Side-chain swaps in a minibinder for a Kordiimonas gamma-glutamylcyclotransferase family protein

The starting design is a 63-residue minibinder that lays a helix, two strands and its tail against a gamma-glutamylcyclotransferase family protein from Kordiimonas. All structures and outcomes here are model predictions, plausible but untested by experiment.

Target sequence: MPSYIWIQAIMVERKIQVFFYGALMSSDVMQSLGIKRRAFAPAQISGYELIIGSSATLVDSGDGIVYGILANLTHTELKQVYESHTSSVGLAGYVPEPVLVQTRGGKVVASLTYIMPEVENAAPRPGYVEKILEAAKSYGFPAWYRTHIQRFLPQSEERVA

Starting binder: MSEEKIEEILKKSKKIKISEDDEDLYEAFDKVAKKHGFILEVLDNDNGYEYFDVVPKGDFDDE

In silico complex, binder last:
């Protein structure tokens, strides 16, 4: 021990700007993961397109836009989201990527987003797309974007003869 | 603090700060903000405070 009056410092955890575009836009989902009190603000990114297979992810798109929320989380909170409940909402295998987020206030914010590099082209769990759509309605995302999300709703087509 | 005072603050201020530990105050501000068409954007935090930009919500479109 080099010195000495105090061997413990008060730690202020850094917070990280993170862009969420999937089921994590739901406050209920965040609360179920132990994330309390979040100032989630609607925002967007360019150059990507939302797709939903077995889970939501982003693919490159030259003129695409993705709407989502900007949140400010600690490293501890990010671990709670991505490491403690990996199977409950399909979070296993998500990896961080840097993005530039455009806020409603007109700022551009360097942020992380989490993407699934290989999403199965399979239907998501029941209720998954509905959560994303309800969040999109709640945050006031454009009608064309909500229509895009609706295309991923599980289909129970019956052919009526 | 009363909802009238919060509304006055939100209409007059471009930026507010709220202690990270004062969840009741945050909820009071967020409630009134939503009621009056504002968004609280957290873009910075320092020494146990969150700093919020007060931004008009606006709509992307009508349904």
């Amino acid at each position: 021990m080099p010195s000495y009056i105090w061997i413990q410092a008060i730690m202020v955890e850094r917070k990280i700007q993170v862009f969420f575009y999937g089921a994590l836009m739901s406050s209920d989902v965040m609360q179920s993961l132990g994330i309390k009190r979040r100032a989630f603000a609607p925002a967007q990114i360019s150059g990507y397109e939302l797709i939903i297979g077995s889970s939501a992810t982003l693919v490159d798109s030259g003129d695409g836009i993705v709407y989502g929320i900007l949140a400010n989380l600690t490293h501890t909170e990010l671990k709670q989201v991505y490491e403690s409940h990996t199977s409950s909402v399909g979070l296993a295998g998500y990896v961080p990527e840097p993005v530039l987020v455009q806020t409603r206030g007109g700022k551009v914010v360097a942020s992380l987003t989490y993407i699934m590099p290989e999403v199965e082209n399979a239907a998501p769990r029941p209720g998954y797309v509905e959560k994303i759509l309800e969040a999109a309605k709640s945050y006031g995302f454009p009608a064309w974007y909500r229509t895009h999300i609706q295309r991923f709703l599980p289909q129970s087509e019956e052919r009526v003869a | 603090m009363s909802e009238e005072k919060i509304e006055e603050i939100l209409k007059k201020s471009k930026k507010i700060k709220i202690s990270e530990d004062d969840e009741d105050l945050y909820e009071a501000f967020d409630k009134v903000a939503k009621k009056h068409g504002f968004i609280l954007e957290v873009l910075d935090n320092d020494n146990g405070y969150e700093y919020f930009d007060v931004v008009p919500k606006g709509d992307f479109d009508d349904e």

The binder's second helix rests beside target Arg37 and Ala39. Its second strand crosses the site, hydrogen bonding to target Gln17, Asn72 and the backbone of Arg104 and Gly105. Salt bridges reach target Lys15 and Lys107, and binder Phe60, in the tail, nestles among target Tyr67, Arg104 and Gly140 to Pro142. Each round makes swaps in the baseline, the best binder so far.

1. Problem: Would Glu23Tyr/Tyr26Leu/Glu50Asp disrupt binding to the target? Solution: No, predicted binding is greatly enhanced, and this becomes the baseline. Binder residue 23 moves from target Arg37 to Lys36, and residue 26 from target Ala39 to Arg38; tyrosine and leucine may suit the long carbon stems of these basic residues. The shorter Asp50 keeps the salt bridge to target Lys15 and hydrogen bonds to target Asn72, which binder Asn45 releases. No single swap can be credited.

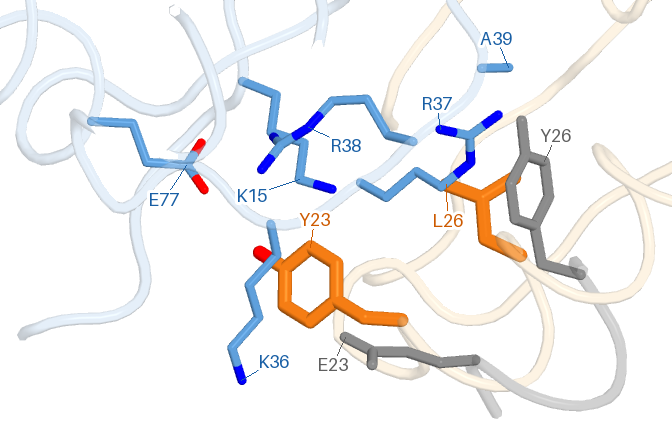
Glu23Tyr and Tyr26Leu near target Lys36 to Ala39, with old side chains gray, new ones orange and target residues blue. These views use one predicted model apiece and draw its polar contacts as dashes; the discussion ignores those that don't recur across predictions.

2. Problem: What does Val42Ser/Phe60His/Asp61Asn do to the binder's affinity? Solution: It lowers predicted affinity sharply, and the model cannot place the binder reliably. In the baseline, Val42 lies against target Leu70, Ala71 and Asn72, Phe60 fills its niche, and Asp61 only grazes target Pro142. Making two hydrophobic contact residues polar at once probably costs too much.

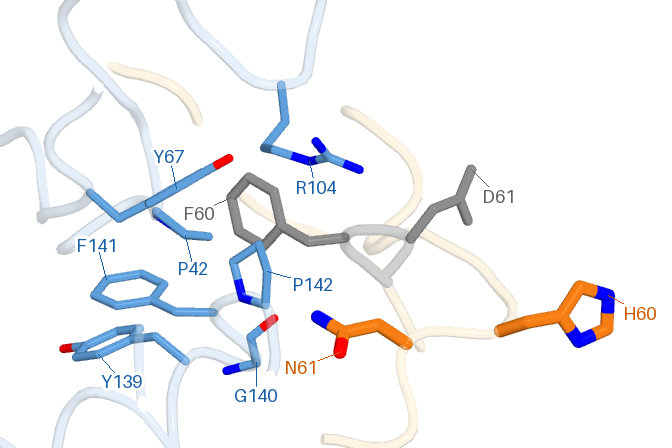
Phe60His and Asp61Asn, laid onto the baseline pose, near target Tyr67, Arg104 and Pro142.

3. Problem: I'm curious: does Leu40Glu/Asp61Pro leave the target bound more firmly than the baseline does? Solution: No, far less firmly in the model. Binder residue 40 leaves target Ala39 to form a hydrogen bond with target Thr103 and a salt bridge with target Lys107, while Pro61 makes no lasting contact. The pose shifts, and binder Glu41 loses its own bond to Thr103. The new polar pairs apparently do not repay the disturbance.

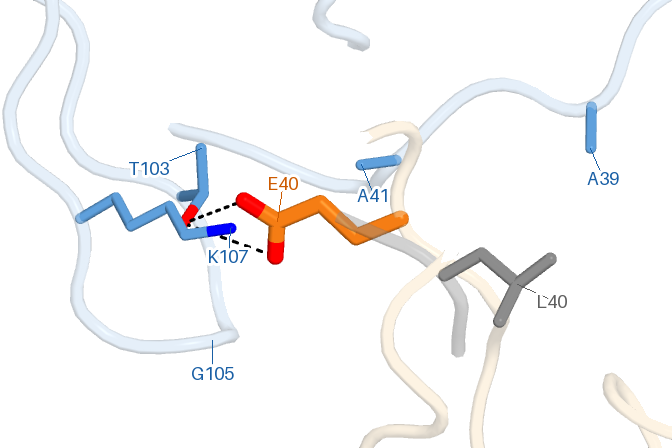
Leu40Glu with target Ala39, Thr103 and Lys107.

4. Problem: How does Ile39Ala/Lys57Arg/Phe60Trp stack up against the baseline? Solution: Far behind it on predicted binding. Binder Ile39 covers target Ala41, Pro42 and Arg104, whereas alanine reaches only Pro42. Arg57, like the lysine, merely brushes the target. Trp60 stays in the niche and adds a hydrogen bond to target Gln44, but binder Val42 loses its backbone bond to target Gln17. The smaller side chain, the bulkier ring or both may unseat the strand.

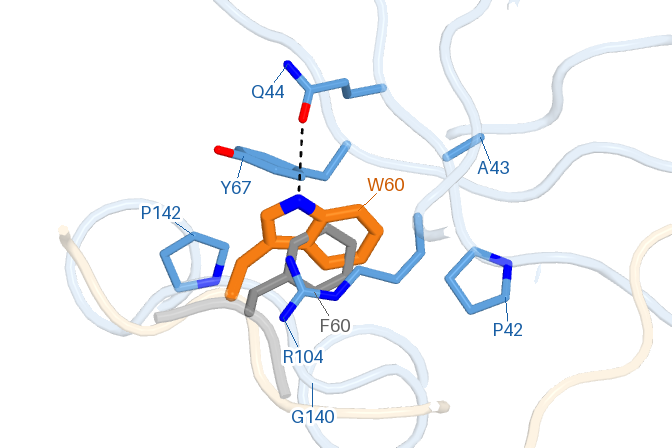
Phe60Trp among target Pro42, Gln44, Tyr67 and Arg104.

5. Problem: If we make Phe52Val/Lys57Asn/Asp61Asn, do we lose affinity? Solution: Yes, predicted affinity falls. Phe52, on the binder's third strand, reaches target Ala39, and valine does not. Asn57 gains a hydrogen bond to target Arg104, and Asn61 gives up a faint touch on target Pro142. Binder Val42 also parts from target Leu70 and Ala71, so lost nonpolar contact plausibly outweighs the new bond.

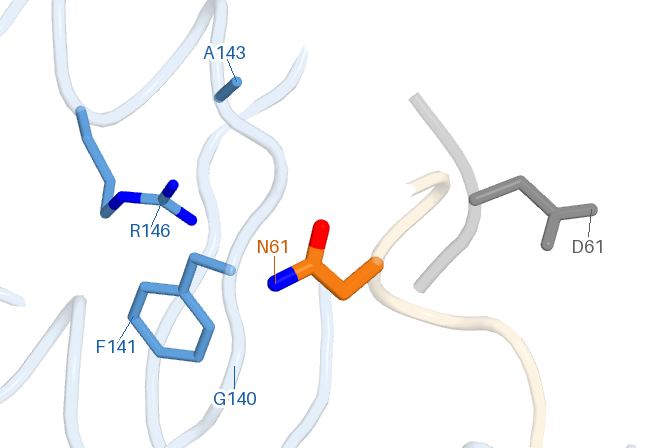
Asp61Asn near target Gly140, Phe141 and Ala143.

6. Problem: Is Tyr23Arg/Leu40Tyr/Glu41Met expected to increase affinity? Solution: No; a large decrease is expected, with no trustworthy pose. Binder Glu41 hydrogen bonds to target Thr103 and the backbone of Arg104 and Gly105, a job methionine cannot do. Arginine also puts positive charge where Tyr23 meets target Lys36, and tyrosine adds bulk where Leu40 meets target Ala39. Any of these could contribute.

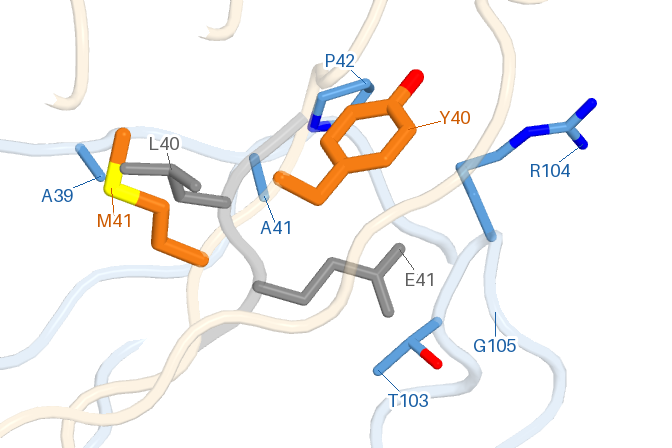
Glu41Met and Leu40Tyr, laid onto the baseline pose, near target Ala39 and Thr103 to Gly105.

7. Problem: Would Glu41Asn/Asp50Asn/Asp59Leu disrupt binding? Solution: Yes, predicted binding is badly disrupted, and the binder finds no dependable placement. Three acids disappear from a binder facing a basic surface. Asn41 is shorter than glutamate and may not reach the target's Thr103 loop, and Asn50 cannot form a salt bridge with target Lys15. Asp59 bonds to target Arg104 through backbone, so that swap's role is less clear.

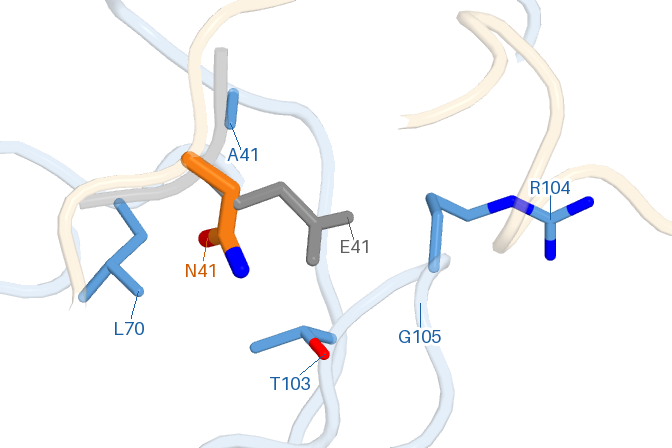
Glu41Asn, laid onto the baseline pose, beside target Thr103, Arg104 and Gly105.

8. Problem: What does Val42Tyr/Phe60Ala/Glu63Gln do to affinity? Solution: It lowers predicted affinity steeply, leaving the pose unresolved. Alanine removes the ring that sits between target Pro42, Tyr67, Arg104 and Pro142, a likely cause. Tyrosine's fit at the Val42 site beside target Asn72 cannot be judged without a pose, and binder Glu63 only skims target Tyr67 to begin with.

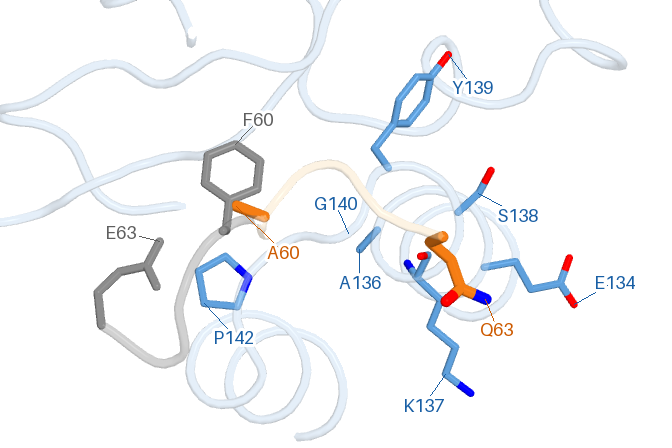
Phe60Ala and Glu63Gln, laid onto the baseline pose, near target Tyr139, Gly140 and Pro142.

9. Problem: I'd appreciate your insight: does Phe60Pro/Glu63Gln hold the target more firmly than the baseline? Solution: No, less firmly by prediction. Pro60 still meets target Arg104 and Gly140 but falls short of Pro42, Tyr67, Phe141 and Pro142. Gln63 loses only a glancing contact with Tyr67, so the partly emptied niche is the likelier explanation.

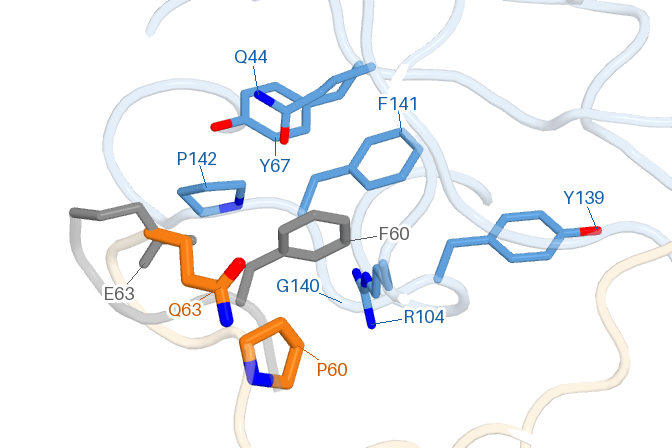
Phe60Pro and Glu63Gln near target Tyr67, Arg104, Gly140 and Pro142.

10. Problem: How does Glu27Leu/Asp30Asn/Glu63Met compare with the baseline? Solution: Its predicted binding is far behind. On the binder's helix, Leu27 keeps contact with target Arg37 and adds Arg38, and Asn30 stays by target Ala39. Met63 drifts off target Tyr67. These modest changes do not explain the drop, though removing three negative charges may weaken attraction to the basic site.

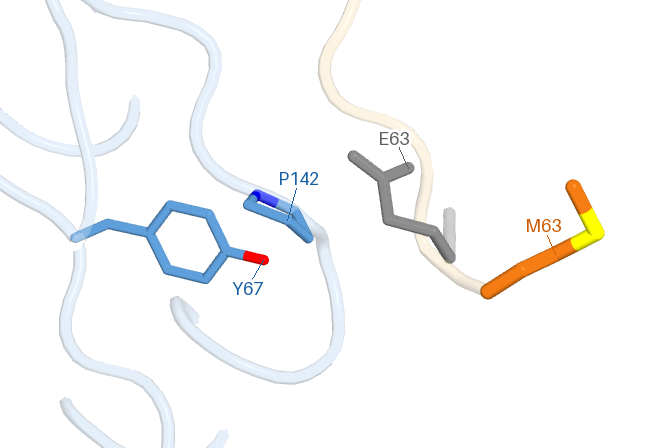
Glu63Met near target Tyr67 and Pro142.

11. Problem: If we make Val42Phe/Asn45Gln, do we lose affinity? Solution: No, the model predicts a gain, and this becomes the baseline. Both swaps lie on the binder's second strand. Phe42 lies against target Gln17 and Asn72, where valine had a backbone bond to Gln17 and touched Leu70 to Asn72. The longer Gln45 adds a hydrogen bond to the backbone of target Lys15, and binder Tyr23 also bonds to that lysine, while Asp50 releases target Asn72. The ring, the added reach or both may help.

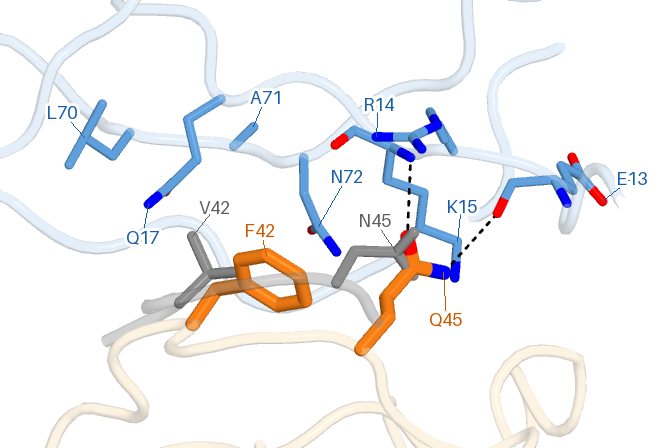
Val42Phe and Asn45Gln near target Lys15, Gln17 and Asn72.

12. Problem: Is Gln45Asp/Val55Leu expected to increase affinity? Solution: No; a steep decrease is expected. Asp45 loses both the bond and the contact with target Lys15, perhaps because it is short and cannot donate a hydrogen bond. On the third strand, Val55 fits against target Arg104 and Gly105, but the larger leucine only grazes Gly105. Binder Glu20 and Asp59 lose backbone bonds too, suggesting a wider loosening.

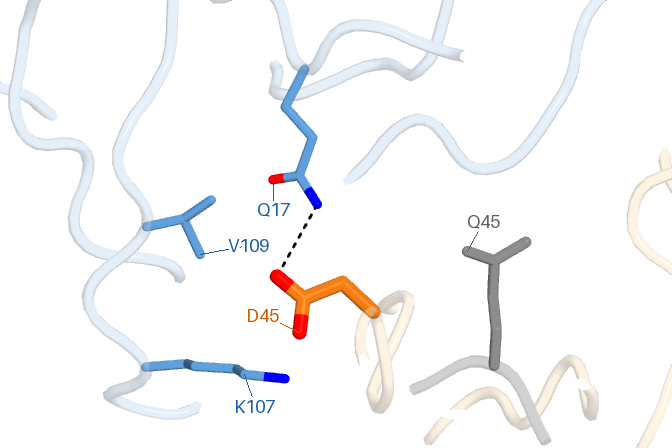
Gln45Asp, with the baseline binder laid onto the new pose, near target Gln17 and Lys107.

13. Problem: Would Phe42Val/Gln45Ile/Phe60Glu disrupt binding? Solution: Yes, severely in the model, and the binder adopts another pose. Ile45 leaves target Lys15 for the spot by Gln17 and Asn72 that Phe42 occupied, while Val42 moves to target Ala39, Phe40 and Ala41. Glu60 abandons the niche. Valine at 42 served earlier baselines, so the charge at 60 or the lost amide at 45 is more suspect.

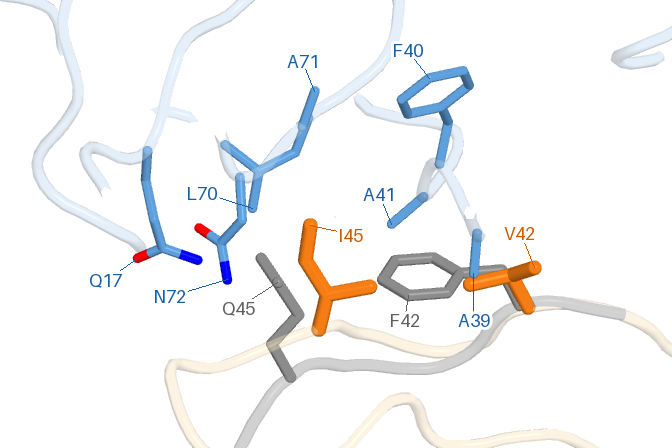
Gln45Ile and Phe42Val, with the baseline binder laid onto the new pose, near target Gln17, Ala39 to Ala41 and Asn72.

14. Problem: What does Tyr23Phe/Leu26Val do to affinity? Solution: Nothing meaningful; predicted affinity holds steady, and the baseline stays. Phe23 lacks the hydroxyl that bonds to target Lys15 but still lies along target Lys36 and Arg38. Val26 touches Arg38 as leucine does. The ring at 23 therefore seems to matter more than its hydroxyl, and 26 tolerates a smaller residue.

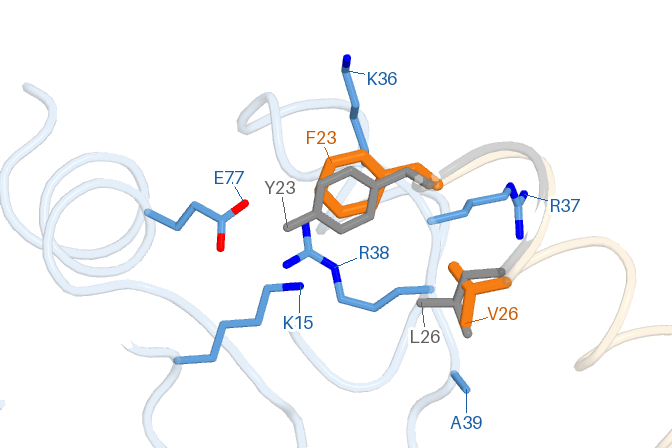
Tyr23Phe and Leu26Val near target Lys15, Lys36 and Arg38.

15. Problem: I wonder, does Leu26Thr/Glu63Gln leave the target bound more firmly than the baseline does? Solution: Yes, more firmly by prediction, and this becomes the baseline. Thr26 keeps contact with target Arg38 and adds Ala39, Gln63 brushes target Tyr67, and binder Tyr23 settles against target Lys15. A compact, partly polar residue may suit this spot on the helix, but no threonine hydrogen bond appears, and neither swap is tested alone.

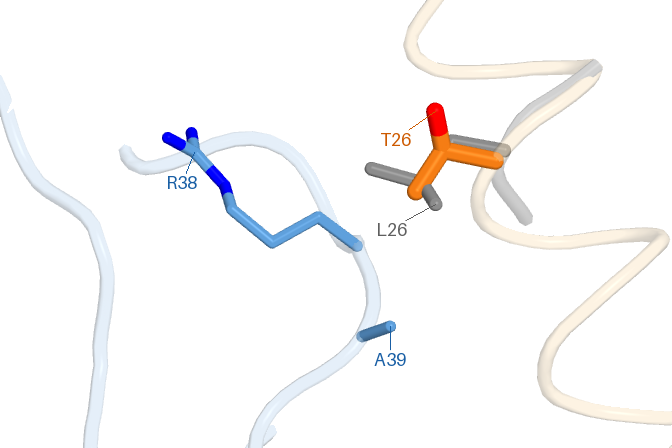
Leu26Thr beside target Arg38 and Ala39.

16. Problem: How does Lys34Tyr/Glu41Ile measure up to the baseline? Solution: Far behind in predicted binding, with no reliable pose. Binder Lys34 makes only passing contact with target Tyr139, whereas Glu41 holds target Thr103 and the backbone of Arg104 and Gly105. Isoleucine's side chain cannot hydrogen bond, making it the probable cause.

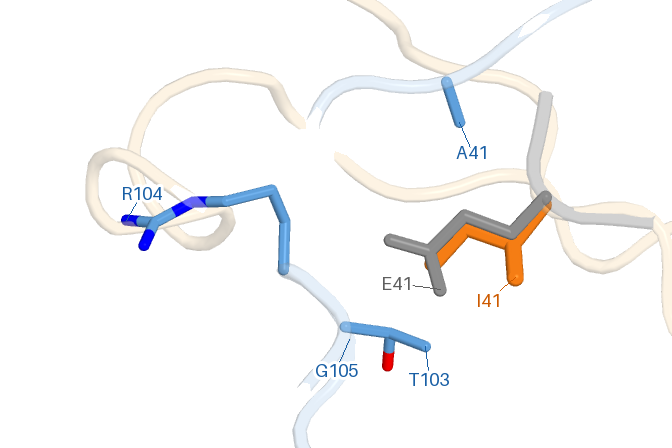
Glu41Ile, laid onto the baseline pose, beside target Thr103, Arg104 and Gly105.

17. Problem: If we make Glu41Leu/Phe60Ala, do we lose affinity? Solution: Yes, predicted affinity falls heavily, and the model settles on no pose. Leucine removes the carboxylate that grips the target's Thr103 loop, and alanine removes the ring from the niche by target Tyr67 and Pro142. Their separate costs cannot be told apart.

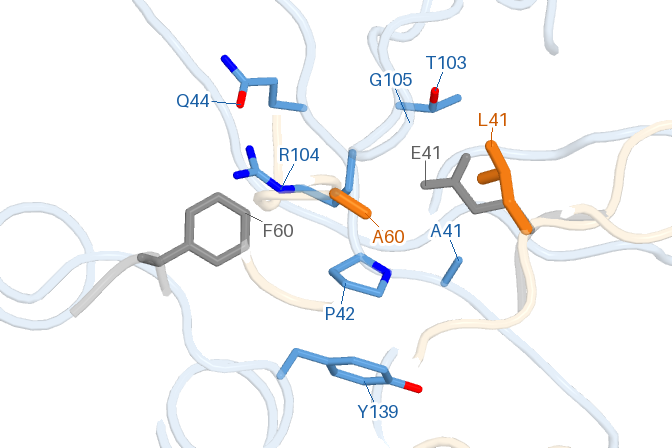
Phe60Ala and Glu41Leu, laid onto the baseline pose, near target Pro42, Thr103 and Arg104.

The best design overall comes from round 15 and carries Glu23Tyr/Tyr26Thr/Val42Phe/Asn45Gln/Glu50Asp/Glu63Gln. Its interface is modelled with confidence, and its predicted binding is far better than the starting design's.

Final binder: MSEEKIEEILKKSKKIKISEDDYDLTEAFDKVAKKHGFILEFLDQDNGYDYFDVVPKGDFDDQ

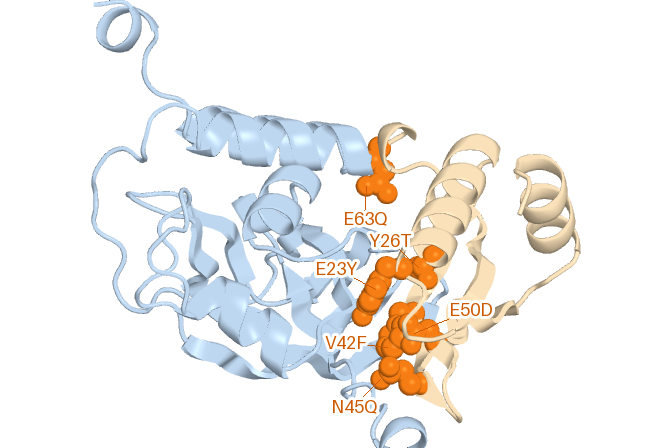
The final complex, with the target pale blue, the binder pale orange and side chains that differ from the start as orange spheres.

What does this target want? The predictions favor two anchors on the binder: glutamate at 41, bonding to the target's Thr103 to Gly105 loop, and phenylalanine at 60, among target Pro42, Tyr67, Arg104 and Pro142. Every variant replacing either fares worse, though always with other swaps present. They also favor binder Phe42 against target Gln17 and Asn72, Gln45 and Asp50 at target Lys15, and hydrophobic Ile39, Leu40, Phe52 and Val55 along the strands. On the helix, they favor an aromatic ring at 23 and a compact residue such as threonine at 26, facing target Lys36 to Ala39.

The predictions argue against disturbing either anchor, shrinking the strands' nonpolar contacts, or stripping several acids from a binder that faces so many lysines and arginines. A new hydrogen bond or salt bridge appears to be a poor trade when it unseats the contacts already there.